Target, ribosome-binding factor A from Bacteria: MKSINLQRTESLLMELIPQALSNLDDERINSLPITGVNCKNGKYDAIVYFDGSDFDKDEIKAIISLLNRANGRIKSDVLASTSWYKCPNFTFVNDTSLEKSKHIEDLFAQIKKTKSSEE
Starting binder, an antibody Fv made of a VH and a VL chain: VH: QVHLVQSGSELKKPGASVKVSCKASGYTSTFDYFKWVRQAPGQGLEWMGWIKKKNNNPAYAQGFTGRFVFSLDTSVDTAFLEISSLKTEDTGIYYCATGPKQQSQRQGSHSYNLYVWGRGTLVTVSS VL: QSVLTQPPSASGTPGQSVNISCSGSSSNPDILFWYWYQQLPGTAPKLLIYRGNKKESGVPDRFSGSKSDTSASLAISGLRSEDEADYYCATEPLDSNAELFGGGTKLTVL

Predicted complex (target, then binder):
């Protein structure tokens, strides 16, 4: 079971990481959608999931390489927006589970559903 | 659709200055930068650098870090290229260009071009 | 430092297919965001292909792109006289924010 403090950290990083990305100059990554953050191994490491569904697997490798080159800048921007002593190391991963995560989509569909004219 | 309209051709003498404009119109919220590209007579395309709209921050290619200055007037979505101390080898066509923000410009249900170039501004430097 | 190599010229007859190659240095194998531009005589470059194989809006179906680790190819099927132009490949190398252009290929339609 994940602690409340780790859940709060994940939620804050979901807000701060896209902000930090938007400050980067590289158009290939500066608007990349972040779909999840997992601090499973505690506050020193965070897995950061992005939506790479518009990219093929070779393009995903390039995006991850660009994110890794920018990791220090991203961490510095995030840390500057917090009172934290230390920012977690970010490991960026393509979120292949978006198409497999039907439970969350089913819950939203049950609560409220709007059909487009494409039906 | 974004449209980029560049200023007219310029005839200059060596040592003068020139300022080329590039006005964006249409769906200007779909991009966040201007790129500049030079084409000398009979030559290929040469990337000069770019300037981001968000923080008006220019970046220059190697060889364009001196006499070339990029600027923006974001109130009218217009980019500028200023070349000082003109030399005859500065003669050429200067293009501005932009492309989509990755997230907001995904391929699919649109009928407009994602990558837009101006028509170019001919700058002729001769004695 | 990366260099994009294109043949300086290519030719074909109407109705044929042509391929224009573009290759990068093996020392930079991560050049993966490929672009192709058409420049008709006396006009600005026009984007045909982005990200190696995606067509810009309004580009005829006879144009297509393909890519591999360090190379890209522009294919033009059903060649027409109005396809006579200069064709440039381009990429954004991973080691810079710069855009790198090939030297261009002059396509002649005979």
């Amino acid at each position: 079971m994940k602690s409340i403090n780790l859940q709060r950290t994940e939620s804050l990083l979901m807000e701060l990481i896209p902000q930090a990305l938007s400050n980067l100059d590289d158009e290939r990554i500066n608007s990349l959608p972040i779909t999840g953050v997992n601090c499973k191994n505690g506050k020193y490491d965070a897995i950061v999931y992005f939506d790479g569904s518009d990219f093929d697997k070779d393009e995903i490798k390039a995006i991850i390489s660009l994110l890794n080159r920018a990791n220090g800048r991203i961490k510095s921007d995030v840390l500057a927006s917090t009172s934290w002593y230390k920012c977690p190391n970010f490991t960026f991963v393509n979120d292949t589970s978006l198409e497999k995560s039907k439970h969350i989509e089913d819950l939203f569909a049950q609560i409220k559903k709007t059909k487009s004219s494409e039906e | 659709q974004v449209h980029l309209v560049q200023s007219g051709s310029e005839l200059k003498k060596p040592g003068a200055s020139v300022k080329v404009s590039c006005k964006a119109s249409g769906y200007t919220s779909t991009f966040d930068y201007f790129k500049w590209v030079r084409q000398a007579p009979g030559q290929g395309l040469e990337w000069m650098g770019w300037i981001k709209k968000k923080n008006n921050n220019p970046a220059y290619a190697q060889g364009f870090t001196g006499r070339f200055v990029f600027s923006l007037d974001t109130s009218v979505d217009t980019a500028f290229l200023e070349i000082s101390s003109l030399k005859t080898e500065d003669t050429g066509i200067y293009y501005c260009a932009t492309g989509p923000k990755q997230q907001s410009q995904r391929q699919g249900s649109h009928s407009y071009n994602l990558y837009v170039w101006g028509r170019g501004t001919l700058v002729t430097v001769s004695s | 430092q990366s260099v994009l190599t294109q043949p300086p010229s290519a030719s074909g007859t109407p109705g044929q297919s042509v391929n224009i190659s573009c290759s990068g240095s093996s020392s930079n194998p991560d050049i993966l965001f490929w672009y192709w531009y058409q420049q008709l005589p006396g006009t600005a470059p026009k984007l045909l292909i982005y990200r190696g194989n995606k067509k810009e809006s309004g580009v005829p179906d006879r144009f297509s792109g393909s890519k591999s680790d360090t190379s890209a190819s522009l294919a033009i099927s059903g060649l027409r006289s109005e396809d006579e132009a200069d064709y440039y490949c381009a990429t954004e190398p991973l080691d810079s924010n710069a855009e790198l252009f090939g030297g261009g290929t002059k396509l002649t339609v005979l």

Where does this binder sit? The modelled site has three parts: the end of a helix and the loop after it (Ser22 to Pro33), a second loop (Asp51 to Asp56), and the helix from Asp58 to Arg69. Much of it is acidic: Asp25, Asp26, Glu27, Asp54, Asp56, Asp58 and Glu59. Two positive residues, Arg28 and Arg69, interrupt that charge, and Ala62, Ile63 and Leu66 form a greasy strip along the helix.

In the starting model, VH covers the first loop, with Trp50 and Lys52 against Asp25 and Lys54 hydrogen-bonded to Asn23. VL covers the rest. Its Arg51 forms salt bridges with Asp54 and Glu59, its Glu92 pairs with Arg28, and its Leu94 lies on Ala62 and Leu66. Residues are counted straight along each chain, not by an antibody numbering scheme. Both the structures and the effects on binding come from a structure prediction model and its scoring of the interface; none of it is measured.

Begin with the first light-chain loop, CDR-L1. VL Leu32 rests against target Asp58, a greasy side chain beside a charged one. What happens when most of that side chain is removed, with VL Leu32→Ala?

Prediction: the modelled interaction gets stronger, and the changed design becomes the incumbent. Ala32 still touches Asp58 and now reaches Glu59 too. Elsewhere, VH Lys52 gains a hydrogen bond to the backbone of Asp25, and VH Gln103 settles on Arg28. A likely reason is that a small side chain leaves less greasy surface facing acidic residues.

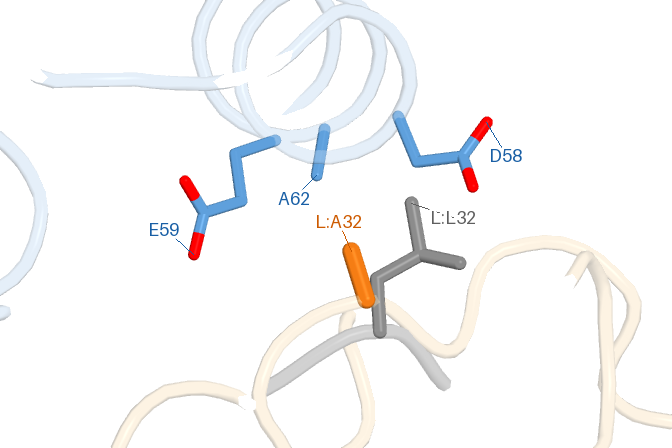
VL Leu32→Ala near target Asp58, Glu59 and Ala62, with the old side chain in gray, the new one in orange and the target's residues in blue. These views use one predicted model apiece and draw its polar contacts as dashes; the discussion ignores those that don't recur across predictions.

The next trial makes three changes at once: VH Tyr33→Phe in CDR-H1, VH Ser111→Ala in CDR-H3 and VL Ile31→Leu in CDR-L1. None of the three old residues has a steady contact with the target. Can such changes matter?

Prediction: yes, the modelled interaction gets stronger again, and this triple change is the new incumbent. Phe33 now lies against target Glu27, while Ala111 and Leu31 still touch nothing steadily. VL Asp30 gains a salt bridge with Arg69, but VH Gln103 lets go of Glu27 and Arg28, and VL Ala32 loses Glu59. The new contact at Phe33 may help, but the three changes came together, so none can be given the credit.

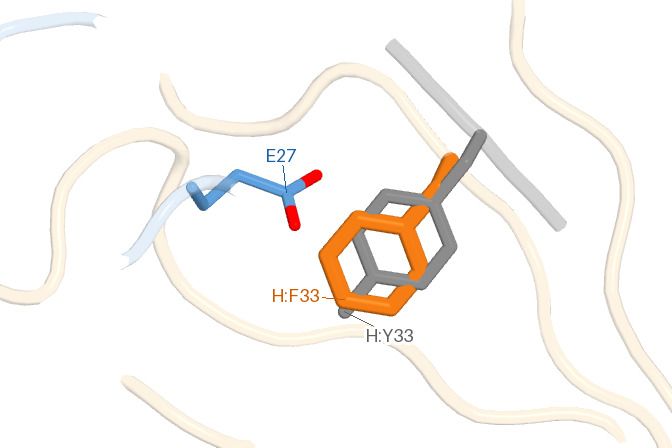
VH Tyr33→Phe near target Glu27.

Now consider VH Gln103→Pro in CDR-H3 together with VL Phe33→Glu in CDR-L1. Gln103 only grazes Glu27 and Phe55. Phe33 is much more involved, lying across Arg28, Glu59 and Ala62. Does an acid do as well there as an aromatic ring?

Prediction: the modelled interaction gets much weaker, and the incumbent stays. The model no longer places either new residue with confidence, so there are no new contacts to interpret. Glu33 would bring a negative charge close to target Glu59 and give up the ring's greasy surface, which probably hurts. Pro103 may contribute as well, and this trial cannot separate the two.

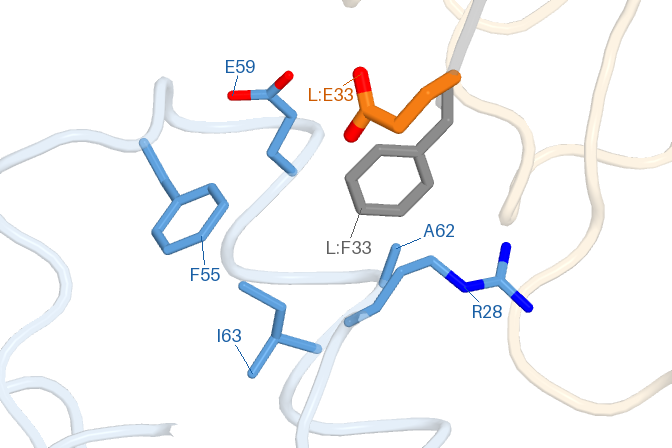
VL Phe33→Glu, laid onto the earlier design's pose, near target Arg28, Phe55, Glu59, Ala62 and Ile63.

How much is a single salt bridge worth? Two neighbors in CDR-L1 change here, VL Pro29→Gly and VL Asp30→Thr. Pro29 has no steady contact, while Asp30 holds the salt bridge with target Arg69.

Prediction: the modelled interaction stays about the same, and the incumbent is kept. Neither Gly29 nor Thr30 touches the target steadily, so the salt bridge is gone. In exchange, VL Ala32 meets Glu59 again and VL Glu92 lies against Arg28. Those small gains may offset the loss.

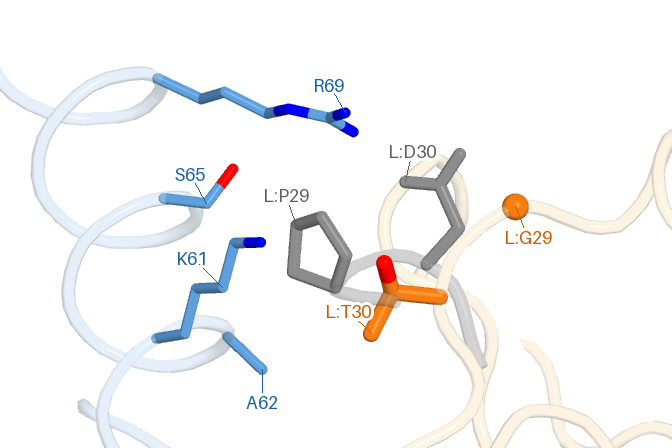
VL Pro29→Gly and VL Asp30→Thr near target Lys61, Ala62, Ser65 and Arg69.

Turn back to CDR-H1, where the trial pairs VH Asp32→Ser with VH Phe34→Met. Asp32 sits near target Glu27, negative beside negative. Phe34 has no steady contact. What follows when the acid becomes a small, neutral residue?

Prediction: the modelled interaction gets stronger, and the pair is carried forward as the incumbent. Ser32 makes only slight contact with Glu27, and Met34 none that is steady. VH Lys52 trades its hydrogen bond to the backbone of Asp25 for a salt bridge with that residue. Relief from the clash of like charges is the plausible reason, though Met34 may share in the effect.

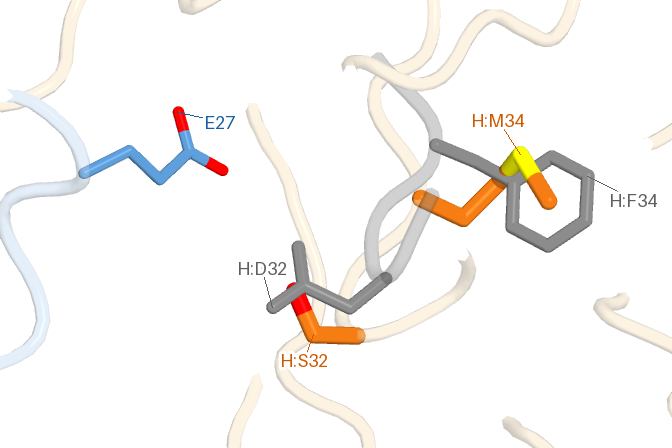
VH Asp32→Ser and VH Phe34→Met near target Glu27.

What if a lysine at the edge becomes a large aromatic, and an acid becomes the smallest residue of all? The changes are VL Lys54→Trp in CDR-L2 and VL Asp95→Gly in CDR-L3. Lys54 lightly touches Asp54, and Asp95 lightly touches Arg69.

Prediction: the modelled interaction is essentially unchanged, so the incumbent stands. The pose shifts, however. Trp54 finds no steady contact, while Gly95 offers a backbone hydrogen bond to Asp26. VL Phe33 exchanges Ala62 for Phe55, VL Ala32 reaches Glu59 and VL Leu94 reaches Arg28. Against that, VH Trp50 leaves Asp25 and VL Arg51 loses its salt bridge with Asp54. Gains and losses seem to cancel out.

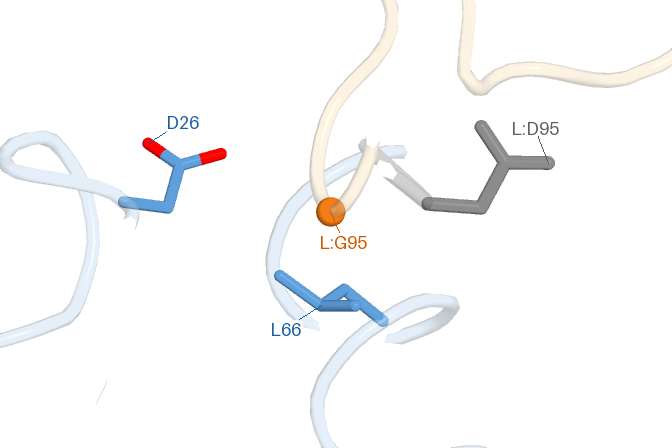
VL Asp95→Gly near target Asp26 and Leu66, with the old binder laid onto the new pose.

VL Pro29, in CDR-L1, now rests on target Ala62 in the incumbent. VL Ser96, in CDR-L3, just reaches Arg28. Does the design gain or lose when both become long and positive, as VL Pro29→Arg and VL Ser96→Arg?

Prediction: neither; the modelled interaction holds level, and the incumbent remains. Arg29 has no steady contact, Arg96 touches Arg28 as lightly as the serine did, and VL Glu92 now lies against Arg28. The contact between Pro29 and Ala62 was probably worth little, and Arg96 has no acidic partner among its contacts.

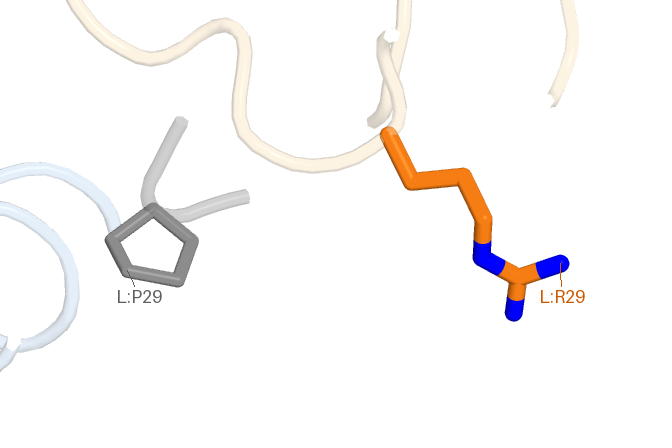
VL Pro29→Arg, with the old binder laid onto the new pose and no target residue close enough to be drawn.

The next trial includes a residue with many partners. VL Arg51, in CDR-L2, forms salt bridges with Asp54 and Glu59, hydrogen-bonds to the backbone of Asp54 and lies on Phe55. It changes as VL Arg51→Tyr, alongside VL Pro29→Leu, which starts from the contact with Ala62, and VL Asn97→Thr in CDR-L3, which starts from light contact with Asp25 and Asp26. Can an aromatic ring stand in for the arginine?

Prediction: the modelled interaction gets far weaker, and the incumbent is untouched. The pose shifts, Tyr51 keeps only Phe55, and neither Leu29 nor Thr97 has a steady contact. Tyrosine has no positive charge to offer Asp54 and Glu59, which makes the loss of Arg51 the leading suspect, though not an isolated one.

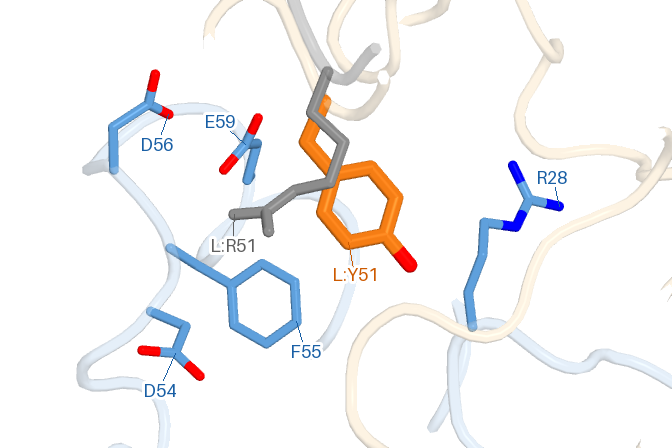
VL Arg51→Tyr near target Arg28, Asp54, Phe55, Asp56 and Glu59.

If a ring suits VL position 33, does a larger ring suit it better? This trial makes VL Phe33→Trp, again starting from contacts with Arg28, Glu59 and Ala62, plus VL Asp95→Glu, starting from a light touch on Arg69.

Prediction: the modelled interaction gets weaker, so the incumbent stays. Yet Trp33 touches more of the target, adding Ile63 and Leu66 to the phenylalanine's partners, and Glu95 behaves much as Asp95 did. The one listed loss is VH Trp50 leaving Asp25. The contacts do not really explain the drop; the extra bulk may disturb the fit.

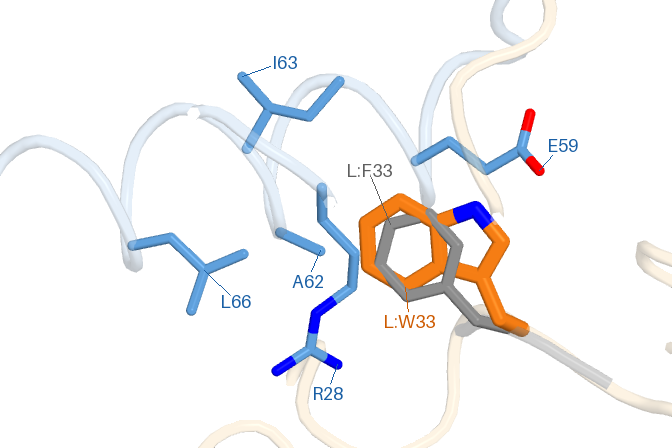
VL Phe33→Trp near target Arg28, Glu59, Ala62, Ile63 and Leu66.

A single change comes next, in CDR-L3: VL Leu94→Tyr. Leu94 covers Ala62 and Leu66 on the greasy strip, and its backbone hydrogen-bonds to Arg69. Will a larger, more polar side chain serve there?

Prediction: the modelled interaction gets weaker, and the incumbent holds. The pose shifts, and Tyr94 lies on Arg69 alone, without the greasy contacts or the backbone hydrogen bond. VL Ala32 gains Glu59 and VL Phe33 gains Ile63, apparently too little to compensate. Leucine's compact, greasy side chain probably suits this strip better.

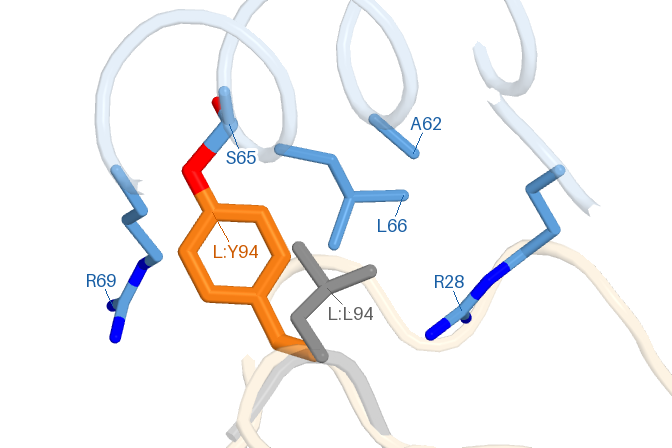
VL Leu94→Tyr near target Arg28, Ala62, Ser65, Leu66 and Arg69.

Can residues that never touch the target still alter the interface? The trial takes VH Ser29→Phe in CDR-H1 and VL Glu56→Pro in CDR-L2. Neither old residue has a steady contact.

Prediction: the modelled interaction gets stronger, and this pair becomes the incumbent. Phe29 and Pro56 also lack steady contacts, but the pose shifts around them. VH Phe33 now reaches Asp25, VH Lys35 forms a salt bridge with Glu27, and VH Lys52 hydrogen-bonds to the backbone of Leu24. VH Tyr112 gives up Glu27 and Arg28. The benefit looks indirect, perhaps from better-placed positive charge, and the contacts do not show which change brings it.

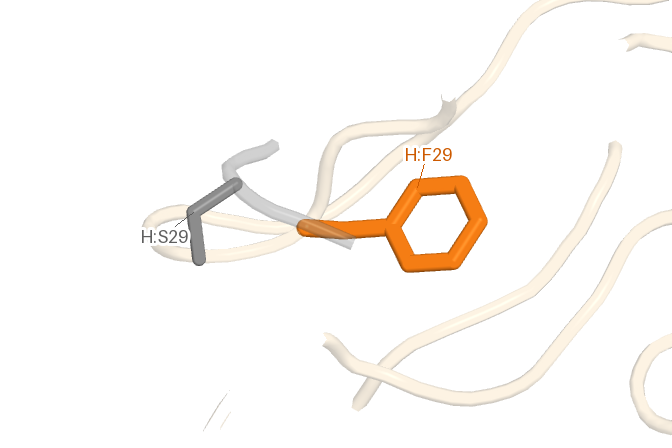
VH Ser29→Phe, with the old binder laid onto the new pose and no target residue close enough to be drawn.

VL Glu92, in CDR-L3, lies against target Arg28 and also hydrogen-bonds to it through its backbone. What does its charge add? Test it alone, with VL Glu92→Val.

Prediction: the modelled interaction gets weaker, and the incumbent stays. Val92 keeps both the backbone hydrogen bond and the contact with Arg28, while VH His110 loses its contact with Glu27. What valine cannot supply is a negative charge beside a positive residue, and that is the likely cost.

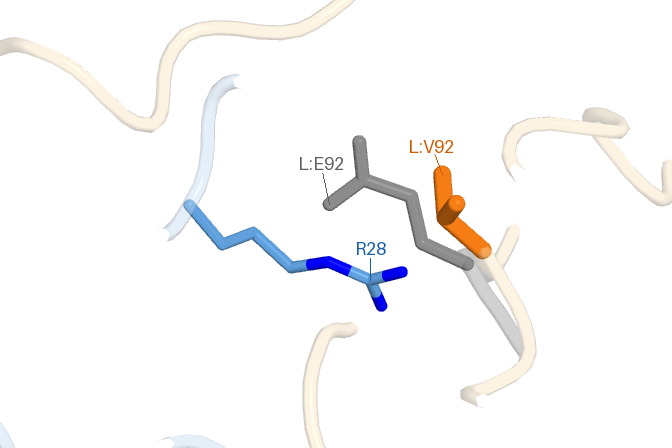
VL Glu92→Val near target Arg28.

What of two quiet positions? VH Asn56→Gly, in CDR-H2, starts with no steady contact, and VL Ser96→Thr, in CDR-L3, starts with a faint one to Arg28.

Prediction: the modelled interaction does not move appreciably, and the incumbent is kept. Neither Gly56 nor Thr96 has a steady contact, which fits with both positions lying at the margin.

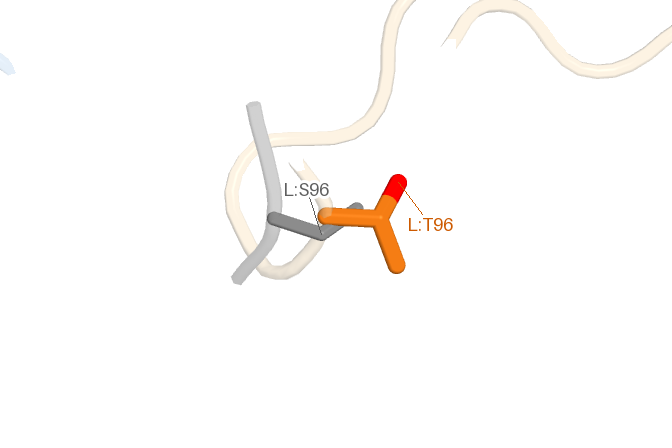
VL Ser96→Thr, with no target residue close enough to be drawn.

VL Asp95→Glu appeared earlier beside a tryptophan. What does it do alone, starting from the same light touch on Arg69?

Prediction: the modelled interaction is about the same, and the incumbent stays. Glu95 lightly touches Arg28 as well as Arg69, while VL Leu94 loses its backbone hydrogen bond to Arg69. The longer acid keeps the same charge, which may be why so little changes. It also suggests that the earlier drop came mostly from Phe33→Trp, although the incumbent has changed since then.

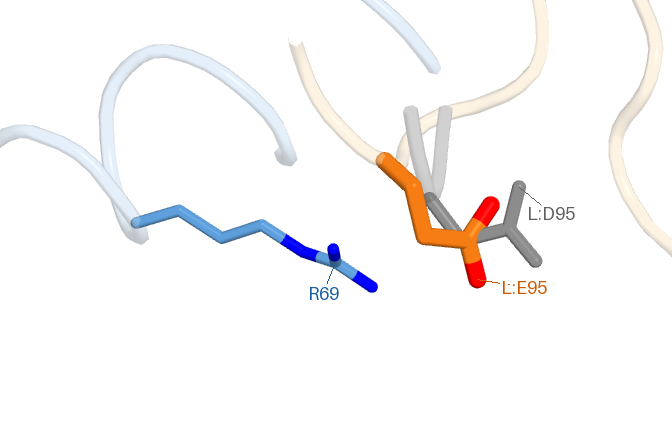
VL Asp95→Glu near target Arg69.

The overall best is therefore the incumbent set by VH Ser29→Phe and VL Glu56→Pro, which also carries the changes kept before them. Its modelled interaction is far stronger than the starting design's, and its interface is predicted with confidence.

Best design, VH and VL: VH: QVHLVQSGSELKKPGASVKVSCKASGYTFTFSFMKWVRQAPGQGLEWMGWIKKKNNNPAYAQGFTGRFVFSLDTSVDTAFLEISSLKTEDTGIYYCATGPKQQSQRQGSHAYNLYVWGRGTLVTVSS VL: QSVLTQPPSASGTPGQSVNISCSGSSSNPDLAFWYWYQQLPGTAPKLLIYRGNKKPSGVPDRFSGSKSDTSASLAISGLRSEDEADYYCATEPLDSNAELFGGGTKLTVL

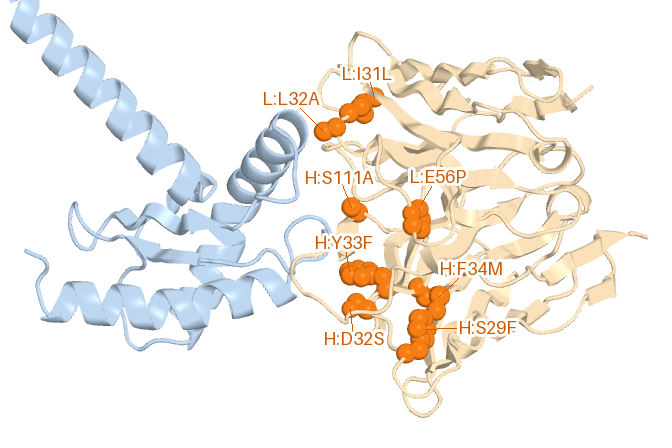
The whole final complex, with the target in pale blue, the binder in pale orange and the side chains that differ from the start as orange spheres.

What does this target want from a binder? On the VL side, the predictions favor phenylalanine at 33, against Arg28, Glu59 and the helix; glutamate and tryptophan there both came with losses, each in company. They favor leucine over tyrosine at 94, on the greasy strip, and an acid over valine at 92, beside Arg28. They favor a small residue at 32, near Asp58 and Glu59. Arginine at 51, facing Asp54 and Glu59, looks important, though its loss was tested only alongside other changes.

On the VH side, the modelled contacts point to positive side chains at 35, 52 and 54, near Glu27, Asp25 and Asn23, with Trp50 and Phe33 beside them. VL Lys67 plays a similar part near Asp56 and Glu59. Those lysines and Trp50 were never varied, so their value is read from contacts alone. An acid at VH 32, close to Glu27, seems best avoided.

VL positions 29, 95 and 96 appear forgiving, and the salt bridge from VL Asp30 to Arg69 looks dispensable. Overall, the predictions favor positive charge against the acidic loops, a negative charge kept for Arg28, and compact greasy side chains along the helix, where added bulk does not guarantee a better fit.